# Side-chain swaps in a minibinder against a DUF3224 protein

A tyrosine on one strand of the target, a DUF3224 domain-containing protein from Actinomycetota, lay against a loop of the starting design, an 81-residue minibinder. All structures and effects described here came from calculations, not from laboratory measurements.

Target sequence: MGSGTMTTLEWQETTWDGRPAADVAAPKMTVAADTATVAGEIEGEVADRWLMTYAADGTARFVGLSTVTGTVAGRTGTFVLRHTGRYDAEGLHTDFTVVAGSGTGELAGIGGDGGLAHTGIEGEPTRYTFDPRFT

Starting binder: MKLSFEKPLKSEDGKILSLKLVLNYGQDFSEGPNRLYVKVRYRDENGEVKPKYYKRIVSGMTKKQAEELYEKVKKEIEKLE

Predicted structure:
Amino acid sequence: MGSGTMTTLEWQETTWDGRPAADVAAPKMTVAADTATVAGEIEGEVADRWLMTYAADGTARFVGLSTVTGTVAGRTGTFVLRHTGRYDAEGLHTDFTVVAGSGTGELAGIGGDGGLAHTGIEGEPTRYTFDPRFT
Amino acid sequence: MKLSFEKPLKSEDGKILSLKLVLNYGQDFSEGPNRLYVKVRYRDENGEVKPKYYKRIVSGMTKKQAEELYEKVKKEIEKLE
Repeated sequence: MGSGTMTTLEWQETTWDGRPAADVAAPKMTVAADTATVAGEIEGEVADRWLMTYAADGTARFVGLSTVTGTVAGRTGTFVLRHTGRYDAEGLHTDFTVVAGSGTGELAGIGGDGGLAHTGIEGEPTRYTFDPRFT
Repeated sequence: MKLSFEKPLKSEDGKILSLKLVLNYGQDFSEGPNRLYVKVRYRDENGEVKPKYYKRIVSGMTKKQAEELYEKVKKEIEKLE
């Protein structure tokens, strides 16, 4: 099992009816898109799409998909992660798994599981763990 | 957007040194989810200064609502001696 950091480059979040999420109070349903760089166990870039549901208290639950382009354990290619996560008083938390069959290039056959978290404190990085499996 | 305010304190036992109020409200997750927090700097038994964080989620608020909450909390902190 390895680890690393993620740095978000761009983020957009809109309600399902098309308003900027920052203009609408919970409860609300949003879609979000972002790009990020990743370092550590995975070296590369990600593009993400999220579906978010915010409860009236401002906590959220979400699912997402990530397209990863990069290198894992010296193998270069792409793969897809499937996330289930939450946003609450403890911060951002996501569990993820590699979508079976999604690997390309030297990452063909990649599988595995991991998690991603941020504490919500300024200056602290977004951190992940990842346990890749190769077949 | 980031707003912050810090106030030194003279607690009765000398252990609380300052409060810092921070609002992070943006669309960019590189700084984590939107939140309001207070960082308390305190002196432990060994004389070392350490932080304690008290956090509140604000991503369910509009940006304007979060700014209003920040100002309300700031006014309460300003009343402290």

Each trial altered the incumbent, the best design up to that point, and was compared with it. Swapped residues always belong to the binder.

## Trial 1: I57N

I57, on the binder's fourth strand, packed against target G58 and D88. Computed binding was essentially unchanged with asparagine, and the starting design stayed. N57 hydrogen-bonded to the target's G58 backbone and touched its D88 and A89, suggesting that a polar residue of similar size was tolerated here.

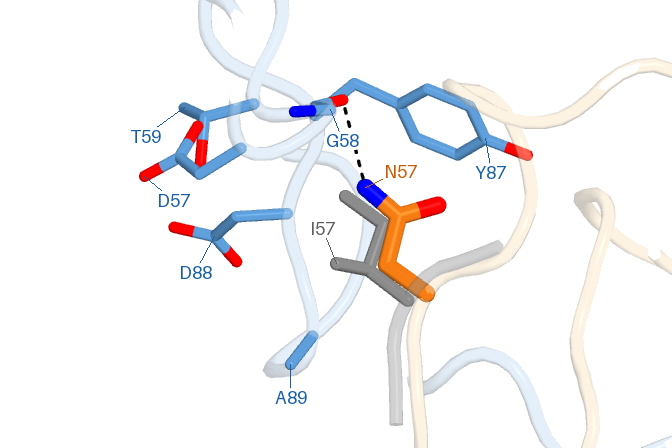
I57N near target G58, D88 and A89, with the old side chain gray, the new one orange and target residues blue. Here and below, any dashes link polar atoms that lie close in one sampled model; the text follows the consensus of the predictions, so the two can differ.

## Trial 2: R35F/R41E

Both arginines sat on the third strand: R35 touched target G120 and hydrogen-bonded to its backbone, while R41 had no lasting contact. Computed binding went up, and the pair was carried forward. F35 lay across target Y87, A89, G91 and G120, and E41 stayed clear of the interface. A flat ring plausibly suited this patch of small residues beside a tyrosine, although neither swap was tested alone.

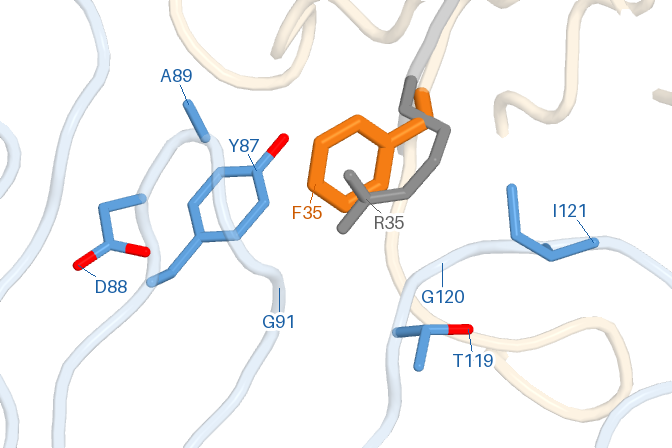
R35F among target Y87, A89, G91 and G120.

## Trial 3: T62L

The loop residue T62 rested on target D23, V24 and A25. With leucine, computed binding went down, and the swap was dropped. L62 kept the same partners, but the backbones of binder V58 and S59 lost their hydrogen bonds to target Y87. The larger side chain may have nudged the loop out of position.

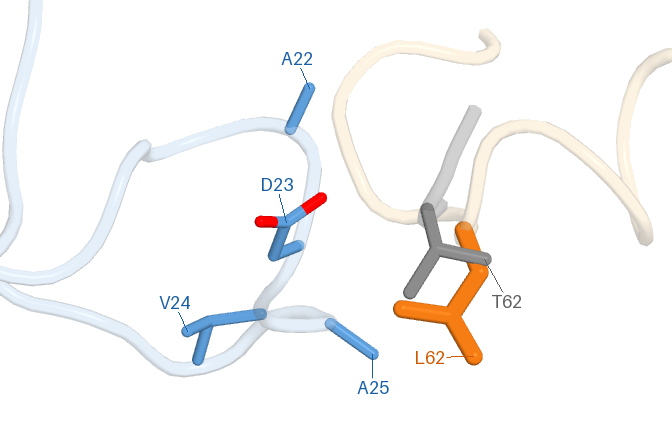
T62L beside target D23, V24 and A25.

## Trial 4: I57R

In the incumbent, I57 contacted target G58, T59, Y87 and D88. Arginine sent computed binding sharply down and was rejected. No reliable bound arrangement emerged. The long side chain may have lacked room, despite the prospect of pairing with the target's acidic D88.

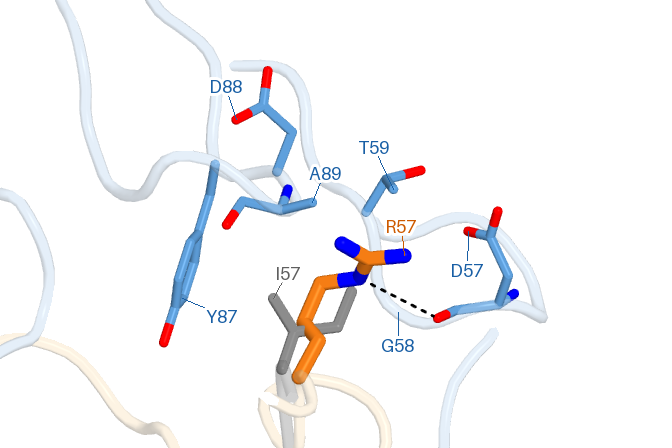
I57R with target G58, T59, Y87 and D88.

## Trial 5: P33R

P33, in the loop before the third strand, packed against target Y87, L92, H118 and G120. Computed binding went down, so proline stayed. The binder shifted, R33 touched target Y54 and Y87, and binder K55 lost its hydrogen bond to the target's E90 backbone. A flexible, charged chain was probably a poor substitute for a compact ring.

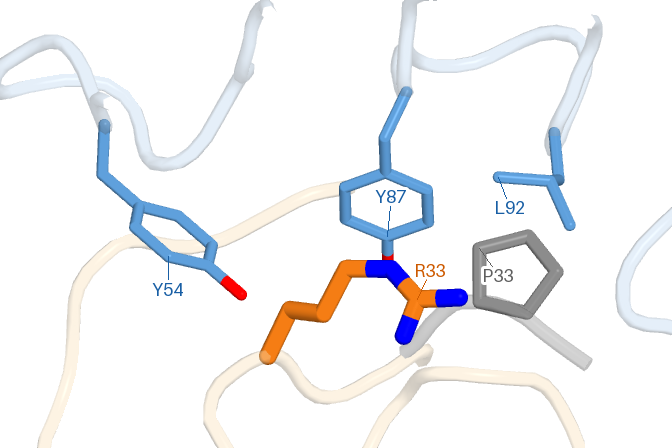
P33R near target Y54, Y87 and L92, with the old binder overlaid on the new pose.

## Trial 6: Y25F/T62L

Y25, on the second strand, packed against target A22, and T62 lay on target D23 to A25. The pair took computed binding down and was discarded. F25 only grazed A22, while L62 kept the threonine's partners. Binder V58 and S59 again lost hydrogen bonds to target Y87, as in trial 3, so leucine alone could explain the decline.

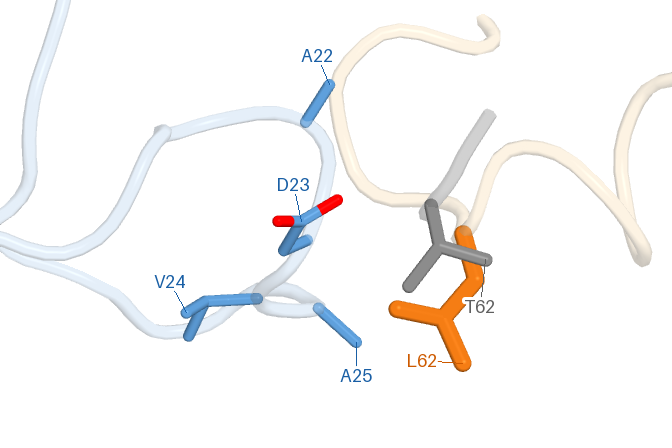
T62L against target A22, D23, V24 and A25.

## Trial 7: F29M/Y53F

The loop residue F29 touched target T8 and W11, and Y53, on the fourth strand, touched target I121. Computed binding went down, leaving the incumbent in place. In a shifted pose, M29 reached target W11, W50 and L92, F53 had no persistent partner, and binder P33 left target L92 and H118. The new contacts apparently failed to offset the losses, for which either swap could have been responsible.

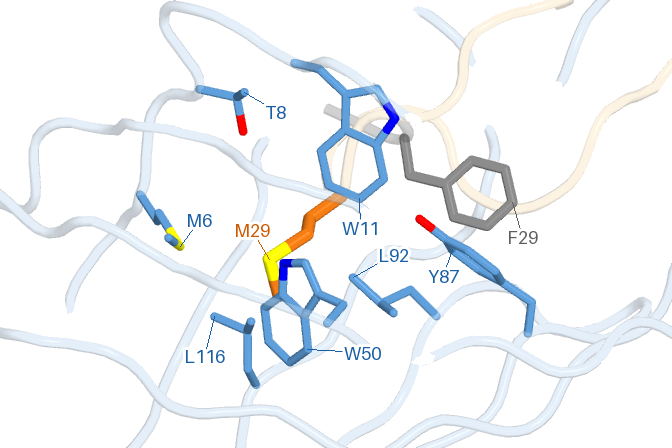
F29M near target T8, W11, W50 and L92, with the old binder overlaid on the new pose.

## Trial 8: D28N

D28, in the same loop, only brushed target T8. Computed binding went up with asparagine, which entered the incumbent. N28 packed against T8, and neighbouring F29 gained target W50, F62 and Y87. Binder E31 no longer sat near the like-charged target E122, though binder P33 left target H118 and G120. The gain probably reflected how this version of the loop settled as a whole.

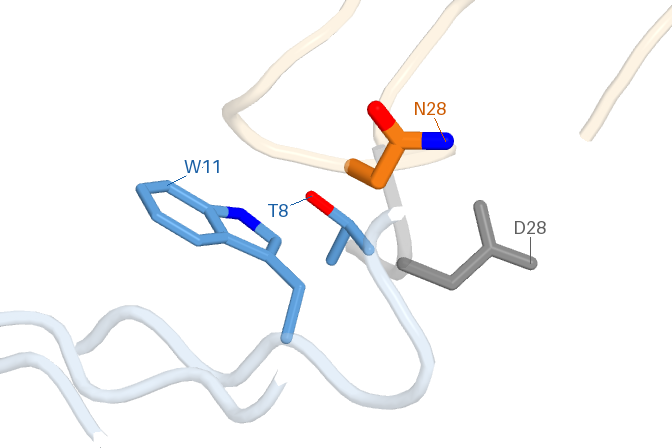
D28N beside target T8 and W11.

## Trial 9: P33L/F35L

P33 now touched target Y87 and G91, while F35 covered target A89, G91 and G120. The two leucines brought computed binding down and were not kept. L33 retained only Y87 and L35 only G120, and binder F29 lost Y87. Nonpolar character alone seemed insufficient without the shape of one or both rings.

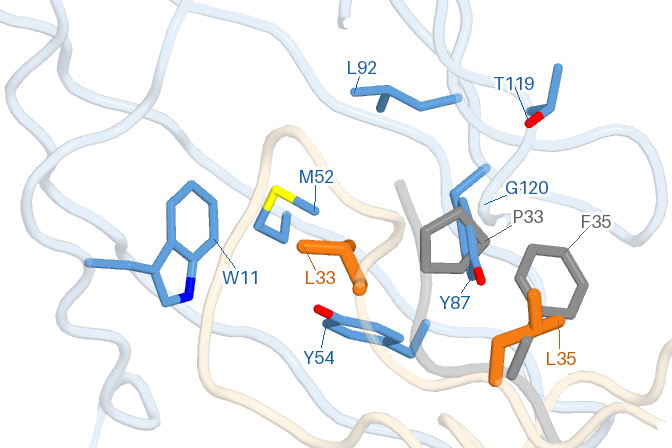
P33L and F35L near target Y87, L92 and G120.

## Trial 10: G32V/T62W

The loop glycine G32 lay at the fringe of target Y87, L92 and H118, and T62 contacted target D23 to A25. Computed binding went down steeply, and both swaps were dropped. The complex could not be modelled with confidence. Valine may have restricted a turn that needed glycine's flexibility, or tryptophan may have crowded the target loop.

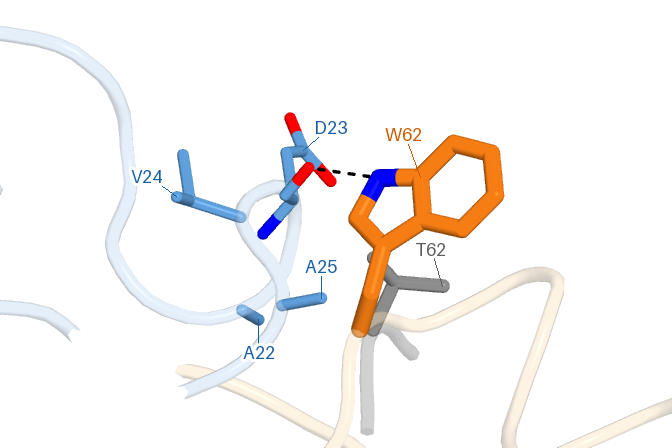
T62W with target D23, V24 and A25.

## Trial 11: I57A/K63E

I57 packed against target G58, T59, Y87 and D88, while K63, in the helix, shared a backbone hydrogen bond with target A22. Computed binding went up, giving a new incumbent. A57 kept Y87 and D88, and E63 kept the backbone bond. Binder P33 regained target H118 and G120, whereas N28 lost target T8 and F29 lost target W50 and F62. Alanine may have eased a tight fit, but its effect could not be separated from the charge reversal.

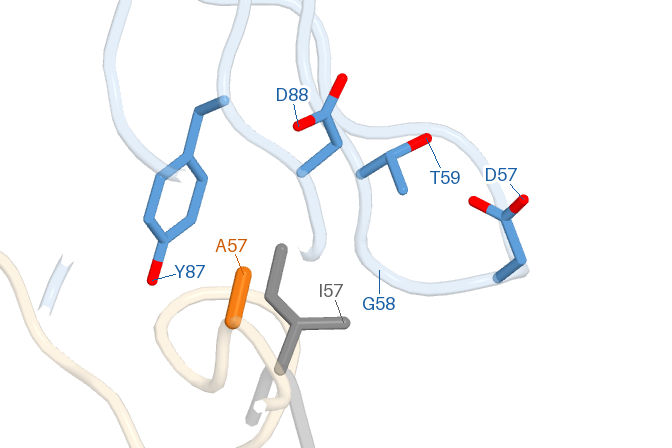
I57A among target G58, T59, Y87 and D88.

## Trial 12: P33F/K55R

P33 touched target H118 and G120. K55, on the fourth strand, hydrogen-bonded to the backbone of target E90 and T119 and packed against target I121. Computed binding went down, and the incumbent stood. F33 contacted target L92 and H118, while R55 formed a salt bridge with E90 and moved one hydrogen bond from E90 to target A89. These reasonable-looking contacts did not explain the decline.

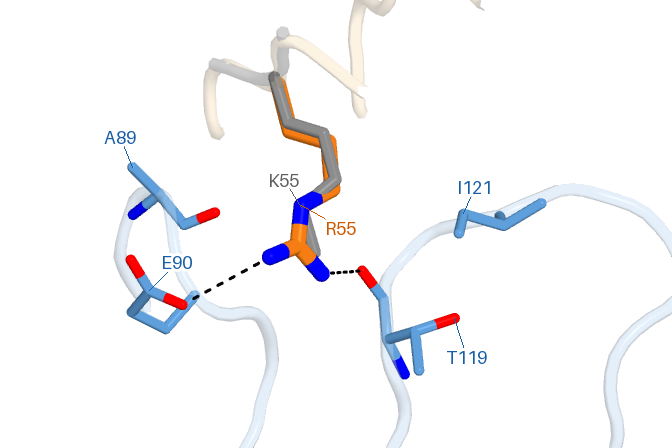
K55R beside target A89, E90, T119 and I121.

## Trial 13: V22I/Y25D/S59Y

On the second strand, V22 grazed target E122 and Y25 packed against target A22. The loop residue S59 touched target Y54 and Y87, with hydrogen bonds to target K28 and Y87. Computed binding went far down, and the set was rejected. No dependable pose was found. Tyrosine may have overfilled the serine's site, or aspartate may have been repelled by the target's D23, but no swap was isolated.

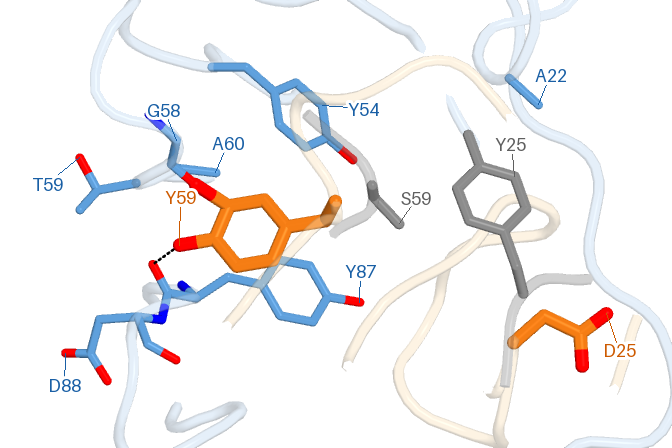
S59Y and Y25D with target A22, Y54 and Y87.

## Trial 14: K55Q/E63D

K55 bonded to the backbone of target E90 and T119 and touched target I121, while E63 made its backbone bond with target A22. Computed binding went down by a large margin, so neither swap was retained. D63 preserved its bond, but Q55 traded E90 and I121 for target A89, and binder Y25 lost A22. Losing lysine's reach and charge near acidic E90 was a plausible cause, though the aspartate may have contributed.

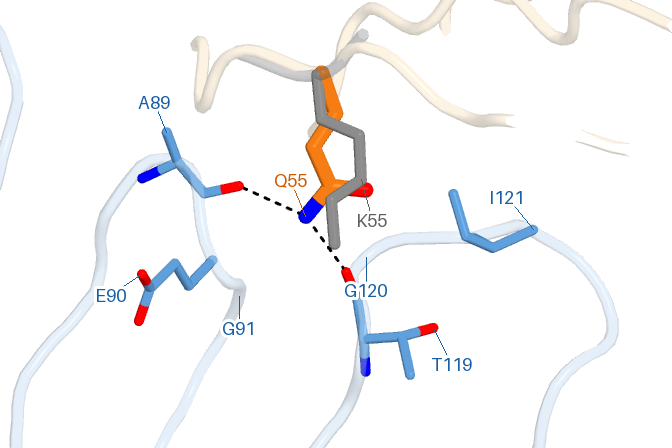
K55Q near target A89, E90, T119 and I121.

## Trial 15: K2H/N28D/F29P

K2, on the first strand, formed a salt bridge with target E122. N28 by now only skimmed target T8 and L9, and F29 packed against target T8 and W11. Computed binding went up, and all three swaps were adopted. H2 touched and hydrogen-bonded to E122, D28 had no stable contact, and P29 lay on target T8 and E10. Binder P33 regained target Y87. Proline may have stiffened the loop in a useful shape, and the earlier advantage of N28 may have depended on its neighbours.

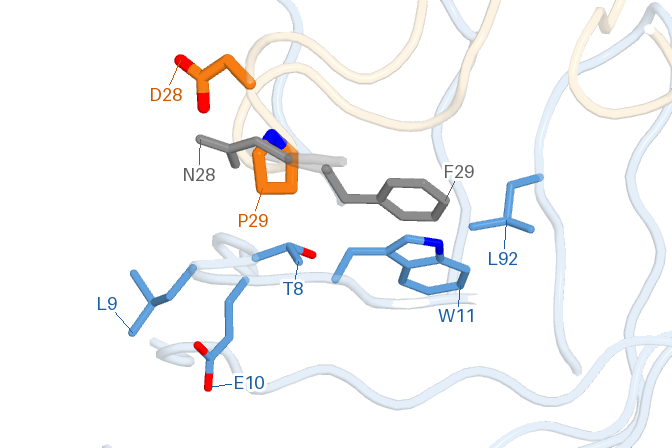
F29P and N28D along target T8, L9, E10 and W11.

## Trial 16: Y37M/T62W

Y37, on the third strand, packed against target I121 and hydrogen-bonded to the target's E122 backbone, while T62 rested on target D23 to A25. The pair drove computed binding sharply down and was set aside. As with the earlier design carrying W62, no credible complex resulted. This cast suspicion on tryptophan's bulk, although methionine also removed the tyrosine's hydrogen-bonding hydroxyl.

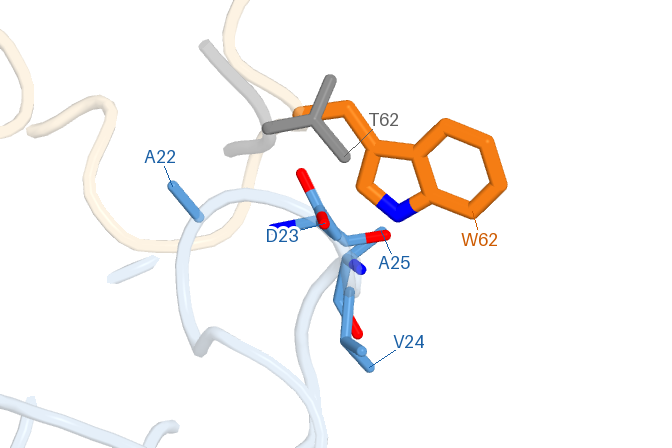
T62W next to target A22, D23, V24 and A25.

## Trial 17: P33F/N34P/K55R

P33 packed against target Y87 and H118, and the adjacent N34 bonded to Y87 through its backbone. K55 touched target E90 and I121 and bonded to the backbone of target E90 and T119. Computed binding went down, and the incumbent remained. F33 added target L92 and G120, P34 kept the backbone bond, and R55 gained a salt bridge with E90 but left I121. Binder S30 lost its backbone pairing with target T8, a loss that may have helped outweigh the added packing.

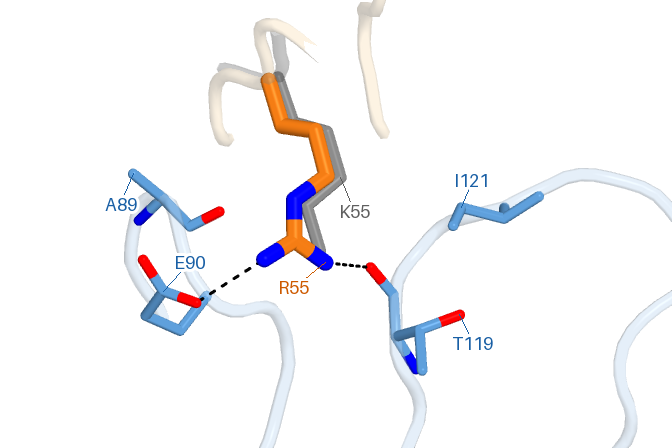
K55R among target A89, E90, T119 and I121.

## Trial 18: P33T/F35M

P33 lay on target Y87 and H118, and F35 spanned target Y87, A89, G91 and G120. Computed binding went down markedly, and the swaps were discarded. T33 hardly reached Y87, and M35 kept only Y87 and G120. Hydrogen bonds from binder S30 to target T8 and binder K55 to target E90 also disappeared. As in trial 9, removing both rings appeared to loosen the centre of the interface.

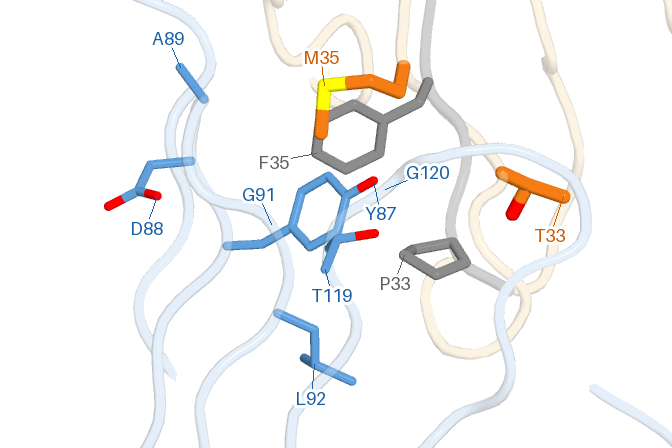
F35M and P33T near target Y87, A89, G91 and G120.

## Trial 19: A57L

A57 sat against target Y87 and D88. Leucine sent computed binding far down, so alanine stayed. L57 touched target G58, T59 and D88 but not Y87, the binder shifted, and its P29 and S30 lost their hold on target T8. Since isoleucine and asparagine had been accommodated in earlier designs, shape and context probably mattered along with size.

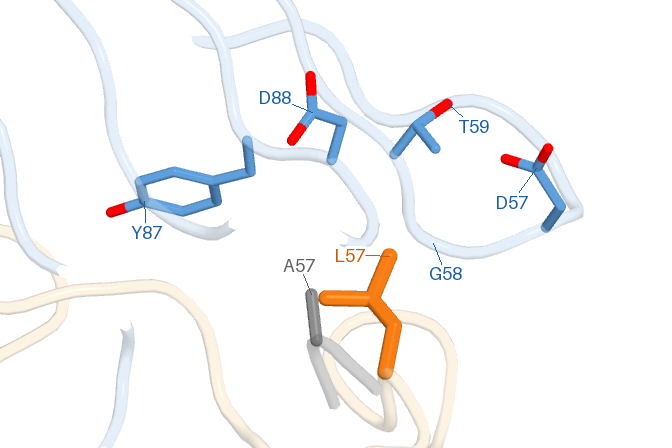
A57L beside target G58, T59, Y87 and D88.

## The best design and what the target wants

The design from trial 15 was the best overall, with a confidently modelled interface and computed binding far above the start. It carried K2H/F29P/R35F/R41E/I57A/K63E, with position 28 back at aspartate.

Final binder: MHLSFEKPLKSEDGKILSLKLVLNYGQDPSEGPNFLYVKVEYRDENGEVKPKYYKRAVSGMTEKQAEELYEKVKKEIEKLE

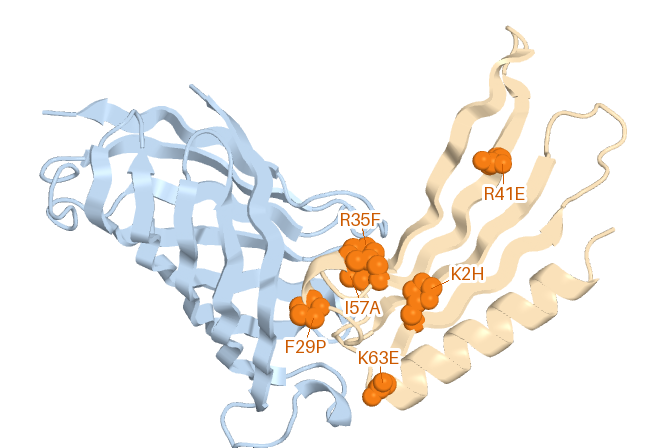
The whole final complex, with the target pale blue, the binder pale orange and side chains that differ from the start as orange spheres.

The predictions favored an interface centred on target Y87, with compact P33 and aromatic F35 packed against it and binder N34, V58 and S59 hydrogen-bonded to it. Nearby, they favored a small residue at binder position 57, against target D88, and lysine at 55, reaching the backbone of target E90 and T119. At the edges, the preferred binder had proline at 29 by target T8, histidine at 2 and tyrosines at 37 and 53 by target I121 and E122, and a small threonine at 62 on target D23 to A25. Many of these preferences rested on combined swaps.

The predictions argued against arginine or leucine at binder position 57, larger side chains at 62, and replacing the proline at 33, alone or together with the ring at 35. Close fit with intact backbone hydrogen bonds generally fared better in the models than added bulk or an extra salt bridge.